Biochemist: The target is a bacterial nuclear transport factor 2 family protein: MRDGTVASRRIAEAFVATNSSLREFTRENMAPYFHDDVTWQAGVMRLEGIDIFIAANNQAWQTLGYPAVRDVESDAGEDFAVVGCTLAGTHELPMMGQAATGKPIAMPALLVFRLRDGRMAHLRTMTDNAGAMRVAANAG

The starting binder is a nanobody: QLQLVESGGGLVQAGGSLRLSCTASGSVVFFGWFRQGPGKEREFVAVIIFDGGNTYYVDSVKGRFTISRDNAKNTLYLQMNSLKSEDTAVYYCAAPFVVYPDEFMWGKGTRVTVSS

Predicted starting complex, target first:
């Protein structure tokens, strides 16, 4: 079997499973999924290198109180994978100019991966931060 | 309204040092420092994570730059040693506005010029 499509599917599935079980992202636990020189389009920001991705995910996990990944949908092609999910946790650190509320929060996320040699070379992410905060604020 | 104000930039010769500061007008969770060189996109320089205080650096500054913070003074620092001409940029501090870095609160920046 040619492993391009299999590798892309395996990477997408394993990455989701890993995120659901982690409390800290490290070079060691992220290196199986990402090239060191991975590029990341985070909304309008273009970021380069695995270290900023690790740092940003650690900050995000602290902000969301180490969320569970749920409502997972994914598909893959030869060098391409898509994951849609919800990051479900608690609002533990300031975001959108507002202090942490301690309330439940559910962050919709969409991730698009481009792969090279079975590892992510590019990642595009979109999250609905404003929607998640509006719903959390109304819960009180 | 919360504001971030950078200071400490200036003109320095290669091999020199500068210390940048970023003070917030209210309580924030600092993320780190970014920089934008002439004609380039804004790039990550150094990050300090709120819980645990782990730090991350872009490879080109490792061993030369040190990020730190003083929570009592609501201030983020960047100590820059052994400066090189490629470090010439406007330096921005960042704090989270959203969960991922697709939107941060930014300061107006402080210019660093490293002359050969």
């Amino acid at each position: 079997m040619r492993d391009g499509t299999v590798a892309s599917r395996r990477i997408a599935e394993a990455f989701v499973a890993t995120n659901s079980s982690l409390r800290e992202f490290t070079r060691e636990n992220m290196a199986p999924y990402f090239h060191d020189d991975v590029t990341w389009q985070a909304g309008v920001m273009r970021l380069e290198g695995i270290d900023i991705f690790i740092a940003a995910n650690n900050q995000a996990w602290q902000t969301l109180g180490y969320p569970a990944v749920r409502d997972v949908e994914s598909d893959a092609g030869e060098d391409f994978a898509v994951v849609g999910c919800t990051l479900a946790g608690t609002h533990e650190l300031p975001m959108m100019g507002q202090a942490a509320t301690g309330k439940p929060i559910a962050m919709p996320a969409l991730l698009v991966f481009r792969l090279r040699d079975g590892r992510m070379a590019h990642l595009r992410t979109m999250t609905d931060n404003a929607g998640a905060m509006r719903v959390a604020a109304n819960a009180g | 309204q919360l504001q971030l104000v950078e200071s400490g930039g200036g003109l320095v010769q290669a091999g020199g040092s500068l210390r940048l500061s970023c003070t917030a007008s209210g309580s924030v969770v600092f993320f780190g420092w970014f920089r934008q060189g002439p004609g380039k996109e804004r790039e990550f320089v150094a990050v300090i994570i709120f819980d645990g205080g782990n730090t991350y650096y872009v490879d080109s500054v490792k061993g030369r730059f040190t990020i730190s913070r003083d929570n009592a003074k609501n201030t983020l620092y960047l100590q820059m040693n052994s400066l090189k001409s490629e470090d010439t940029a406007v330096y921005y501090c960042a704090a989270p506005f959203v969960v991922y870095p697709d939107e941060f609160m930014w300061g107006k920046g402080t210019r660093v010029t490293v002359s050969s």

Where do they meet?

Structural biologist: The nanobody covers the target's helical stretch from Asp51 to Leu64, strand residues including Trp40 and Ala42, and a loop around Met96. Numbering is sequential along each chain, with no antibody scheme. All structures and outcomes here come from computational prediction, and none is measured.

Biochemist: What is your verdict on the binder substitution F104Y: a help, a hindrance, or neither?

Structural biologist: A large predicted hindrance. Binder Phe104 has no consistent target contact, yet adding a hydroxyl leaves the mutant without a reliable placement. The contacts don't explain why.

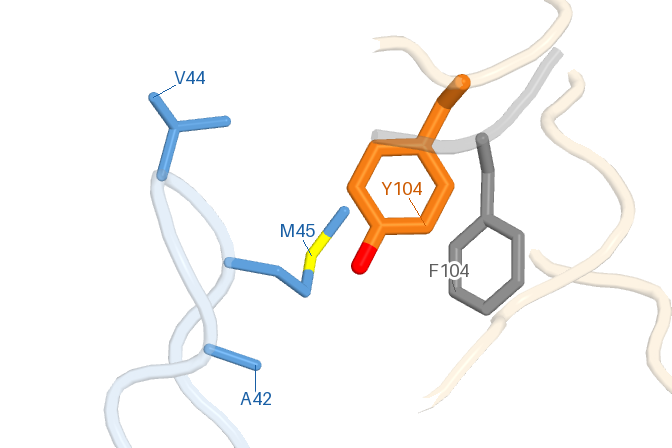
F104Y, with the old side chain gray, the new one orange, and target Ala42, Val44 and Met45 blue. Here and below, any dashes link polar atoms that lie close in one sampled model; the description keeps to bonds found in a majority of the models.

Biochemist: Could F97D give a tighter hold?

Structural biologist: No, a far looser one is predicted. Binder Phe97 rests against target Met96, and their backbones hydrogen-bond. With aspartate no convincing complex emerges, perhaps because a carboxylate suits that greasy neighbor poorly.

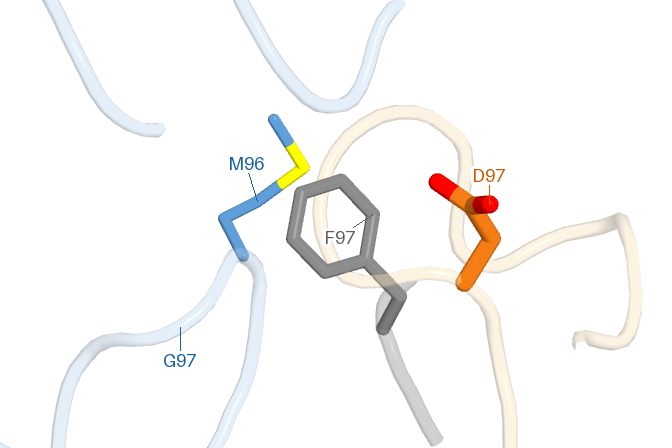
F97D beside target Met96 and Gly97.

Biochemist: Claim: P101R binds better than the parent, our best design so far. Agree?

Structural biologist: Disagree; it is modelled as far worse. Binder Pro101 nestles among target Trp40, Ala42, Leu47 and Ala56. The mutant's position is uncertain, and arginine is probably too long and polar for that patch.

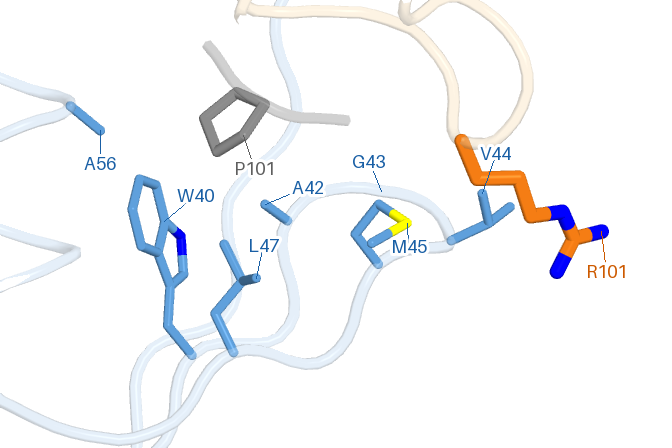
P101R laid onto the parent's pose, near target Trp40, Ala42, Leu47 and Ala56.

Biochemist: Does Y56E help or hinder?

Structural biologist: It is predicted to hinder greatly. Binder Tyr56 lies against target Ile54 and Ala55 and hydrogen-bonds to Asn58. Glutamate yields no dependable arrangement, plausibly because it cannot cover the helix as the ring does.

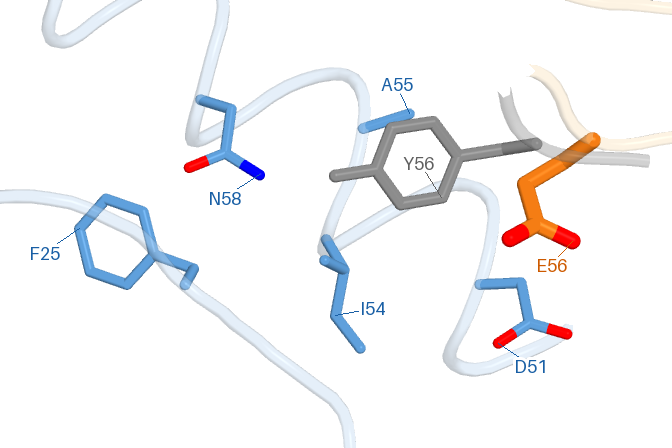
Y56E with target Ile54, Ala55 and Asn58.

Biochemist: Might V99N tighten the grip?

Structural biologist: No, the computed grip is much looser. Binder Val99 touches target Ala60, Leu64, Met95 and Met107, while its backbone hydrogen-bonds to Asn129. The mutant cannot be placed with confidence; burying an amide among those nonpolar groups is likely costly.

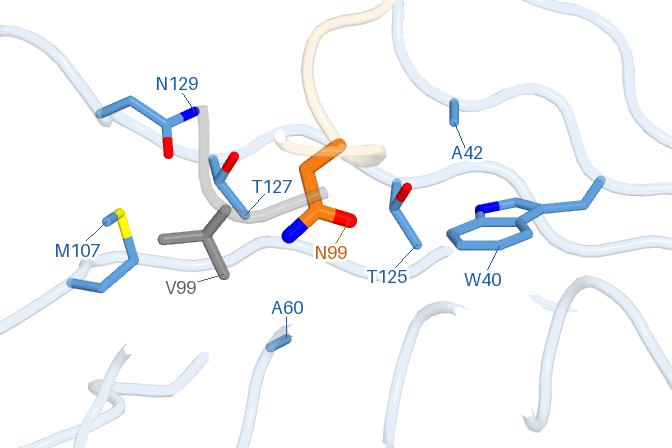
V99N laid onto the parent's pose, near target Ala60, Met107 and Asn129.

Biochemist: Suppose I say I49F beats the parent.

Structural biologist: I disagree; it is expected to bind worse. Binder Ile49 touches target Ala55, and phenylalanine also reaches Ile52, Ala56 and Gln59. Some packing appears elsewhere, but the hydrogen bonds to target Gln62 and Glu24 disappear, and binder Phe31 loses target Gln59. The ring may gain its contacts by displacing its neighbors.

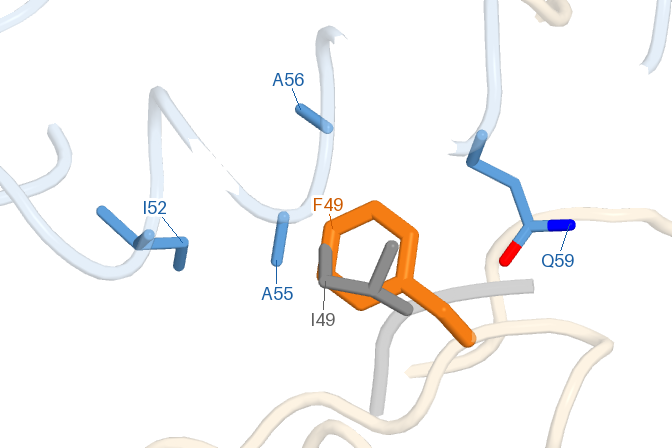
I49F, with the parent laid onto the new pose, beside target Ile52, Ala55, Ala56 and Gln59.

Biochemist: Your verdict on V99W?

Structural biologist: A major hindrance in the prediction. Valine's fit against target Ala60, Leu64 and the methionines gives way to an unresolved interface. Taken with asparagine, this suggests the pocket selects for size as well as nonpolar character.

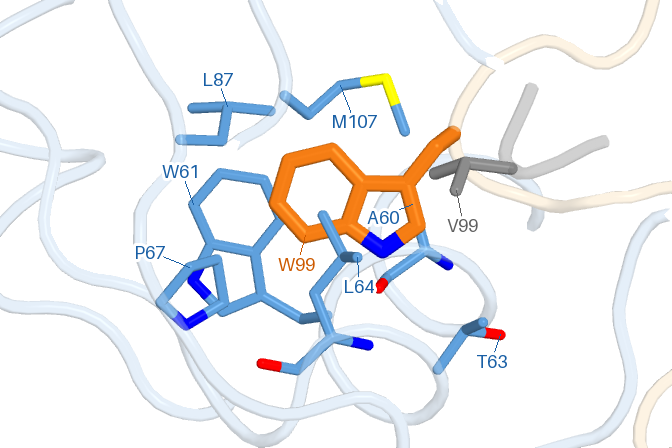
V99W laid onto the parent's pose, near target Ala60, Trp61, Leu64 and Met107.

Biochemist: Could V29L strengthen the hold?

Structural biologist: No, the modelled hold is weaker. Leucine keeps valine's contacts with target Leu93 and Pro94 and adds Gln59, while binder Phe104 picks up target Met45. Those gains leave the decline unexplained.

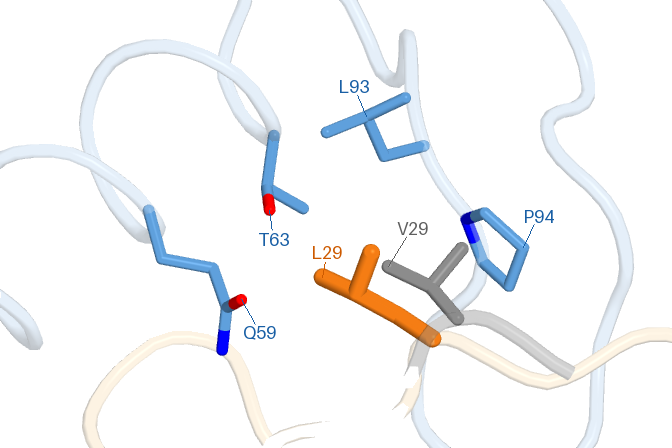
V29L with target Gln59, Leu93 and Pro94.

Biochemist: Y100V makes a better binder: agree or disagree?

Structural biologist: Disagree; predicted binding is far worse. Binder Tyr100 contacts target Trp40, Ala60 and Thr127, and both touches and hydrogen-bonds to Asn57. Valine lacks the reach and the hydroxyl, which may be why no clear binding mode remains.

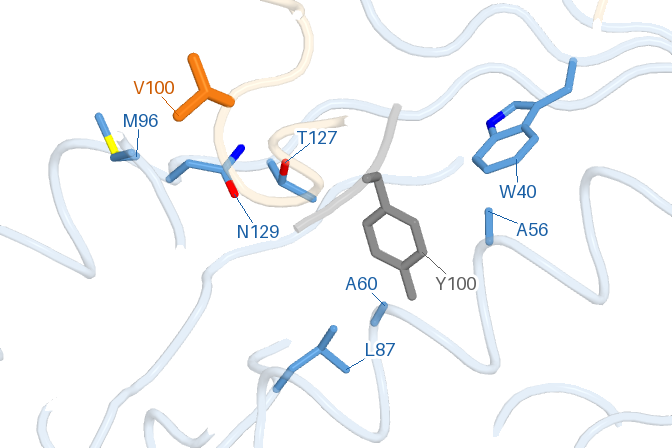
Y100V laid onto the parent's pose, near target Trp40, Ala60 and Thr127.

Biochemist: Is N54K a help, a hindrance, or neither?

Structural biologist: A predicted help, and this mutant replaces the starting design as the parent. Binder Asn54 hydrogen-bonds to target Glu24, whereas lysine forms a salt bridge with it. The complementary charge probably accounts for the gain.

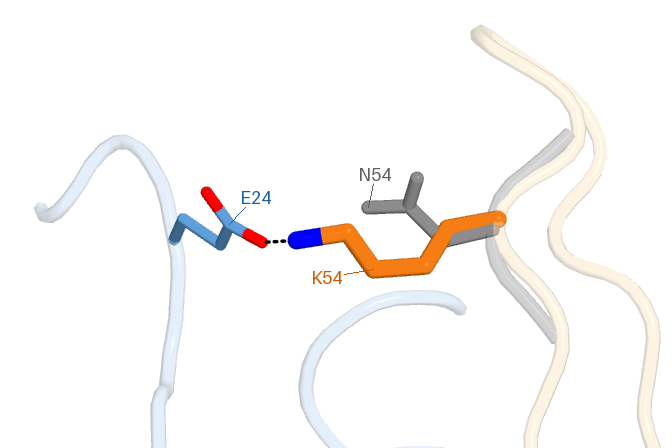
N54K beside target Glu24.

Biochemist: Could K54H hold more tightly than that?

Structural biologist: No, more loosely by the prediction, so lysine stays. The salt bridge to target Glu24 becomes a hydrogen bond. Contacts with target Leu87 and Thr127 appear, and binder Pro101 loses target Ala42. Histidine, being mostly neutral, supports the idea that charge matters here.

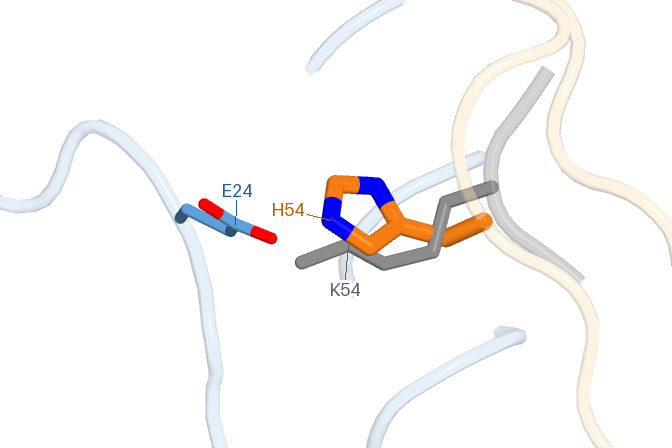
K54H beside target Glu24.

Biochemist: Claim: D51N on the binder improves on the parent.

Structural biologist: Agreed, it is computed to bind better, and it joins Lys54 in the new parent. Both aspartate and asparagine touch target Gln62 and hydrogen-bond to it through their backbone, so the contacts offer no explanation. A neutral amide may simply be easier to shield from water.

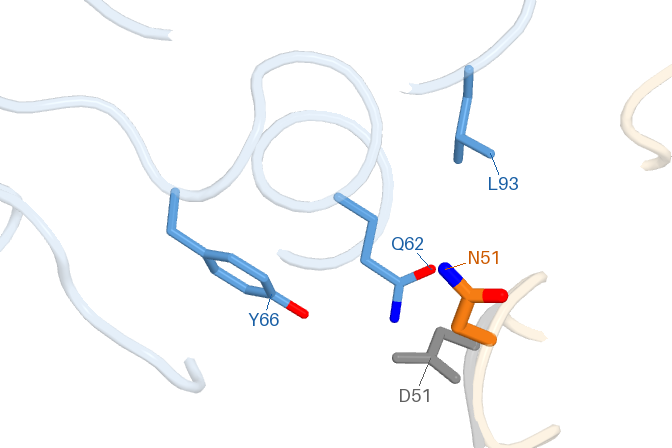
D51N with target Gln62, Tyr66 and Leu93.

Biochemist: How do you judge G52S?

Structural biologist: As a predicted hindrance. Binder Gly52 makes no lasting target contact, and serine only grazes target Gln62, though binder Tyr100 gains target Trp61. The binder loop may need a backbone shape that glycine adopts more easily.

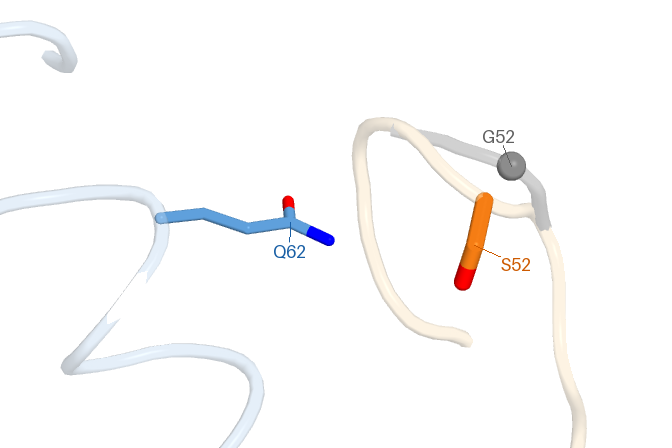
G52S beside target Gln62.

Biochemist: Does F50N give a firmer grip?

Structural biologist: No, the expected grip is far weaker. In the parent, Phe50 leans on target Leu93 and its backbone hydrogen-bonds to Gln59. Asparagine retains both, so the contacts don't account for the drop.

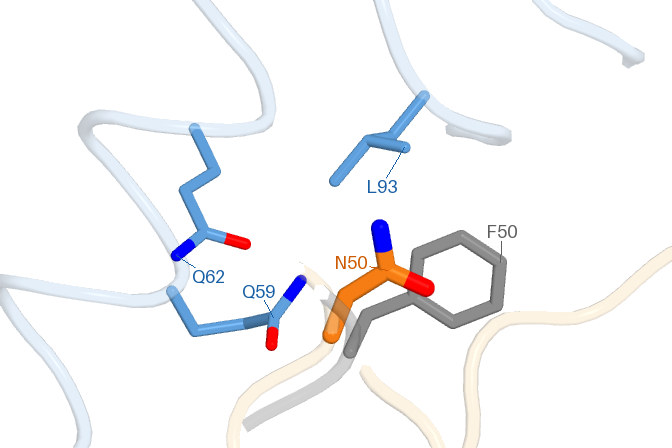
F50N with target Gln59, Gln62 and Leu93.

Biochemist: Would you agree that V98G binds better?

Structural biologist: Yes, in the prediction, and this mutant becomes the parent. Binder Val98 sits against target Asn129, while glycine merely brushes it and Met96. Binder Phe34, Phe97 and Tyr100 gain target Met45, Gly97 and Ala56 respectively, although Pro101 loses target Ala42. Removing the side chain may let the surrounding residues settle closer.

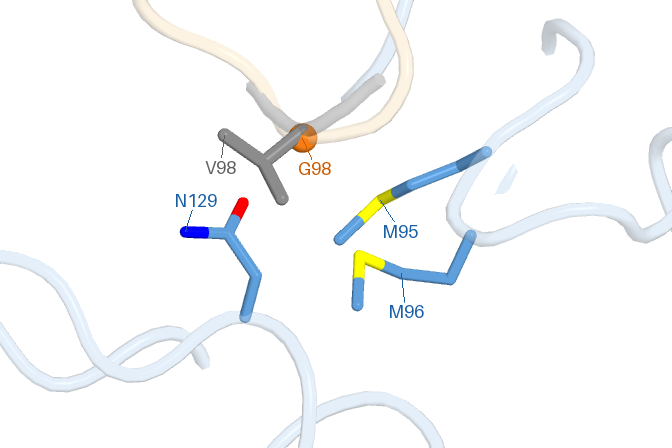
V98G with target Met95, Met96 and Asn129.

Biochemist: And P101F: help, hindrance, or neither?

Structural biologist: A computed hindrance. Phenylalanine keeps proline's contacts with target Trp40 and Ala56 but trades Leu47 for Gln59. Despite new contacts with target Thr125 and Asn129, binder Phe34, Val47 and Ile49 all lose packing. As with arginine, extra bulk or the loss of proline's rigidity could be responsible.

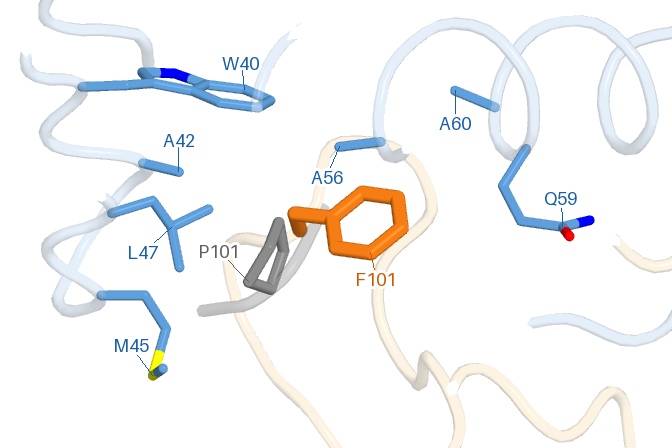
P101F with target Trp40, Leu47, Ala56 and Gln59.

Biochemist: Could F50T tighten the hold?

Structural biologist: No, the predicted hold stays similar, and the parent keeps Phe50. Threonine preserves the packing on target Leu93 and the backbone bond to Gln59, and adds a side-chain hydrogen bond to Gln59. Binder Phe34 and Phe44 gain target Ile52 and Asp51 respectively, while Tyr100 loses target Ala56. A ring thus seems dispensable here; threonine's methyl and hydroxyl may compensate in a way asparagine's amide cannot.

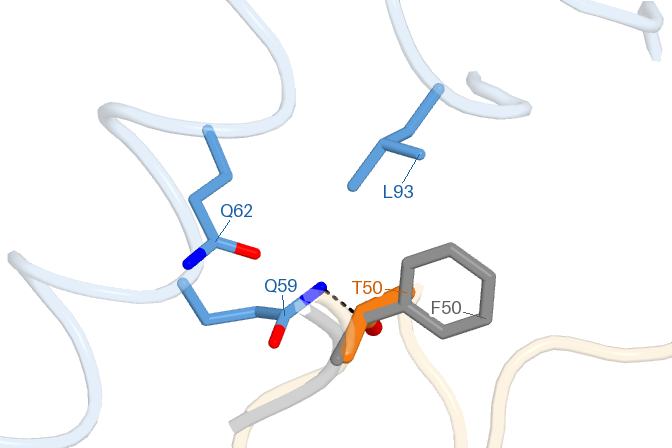
F50T with target Gln59, Gln62 and Leu93.

Biochemist: Which design ranks best overall?

Structural biologist: N54K+D51N+V98G, which has a confidently modelled interface and is predicted to bind far better than the start: QLQLVESGGGLVQAGGSLRLSCTASGSVVFFGWFRQGPGKEREFVAVIIFNGGKTYYVDSVKGRFTISRDNAKNTLYLQMNSLKSEDTAVYYCAAPFGVYPDEFMWGKGTRVTVSS

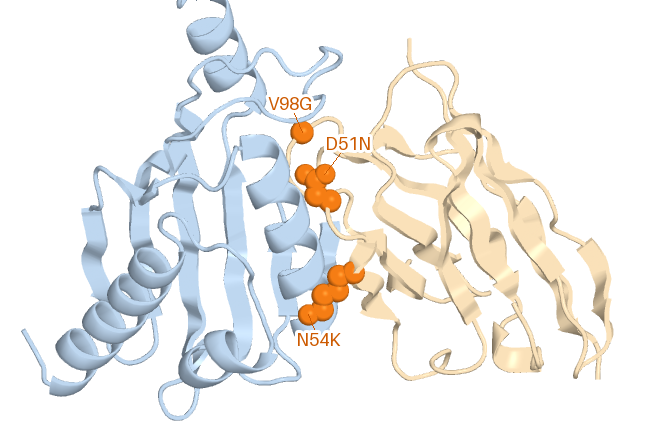
The whole final complex, with the target pale blue, the binder pale orange and the N54K+D51N+V98G positions as orange spheres.

Biochemist: So what does this target want from a binder?

Structural biologist: The predictions favor a closely fitted, largely nonpolar core. Binder Phe97 lies along the target's Met96 loop, compact Val99 fills the pocket by target Leu64 and Met107, and Tyr100 and Pro101 cover target Trp40. Binder Tyr56 and Tyr100 each offer the helix both a ring and a hydrogen bond.

Around that core, they favor a positive charge at binder position 54 facing target Glu24, a neutral amide at 51, and glycine at 52 and 98. Binder position 50 accepts phenylalanine or threonine but not asparagine, and 104 prefers phenylalanine to tyrosine.

They argue against putting charged or amide side chains in place of the core residues, shrinking Tyr100, or adding bulk at binder positions 29, 49, 99 and 101, even where a larger side chain touches more of the target.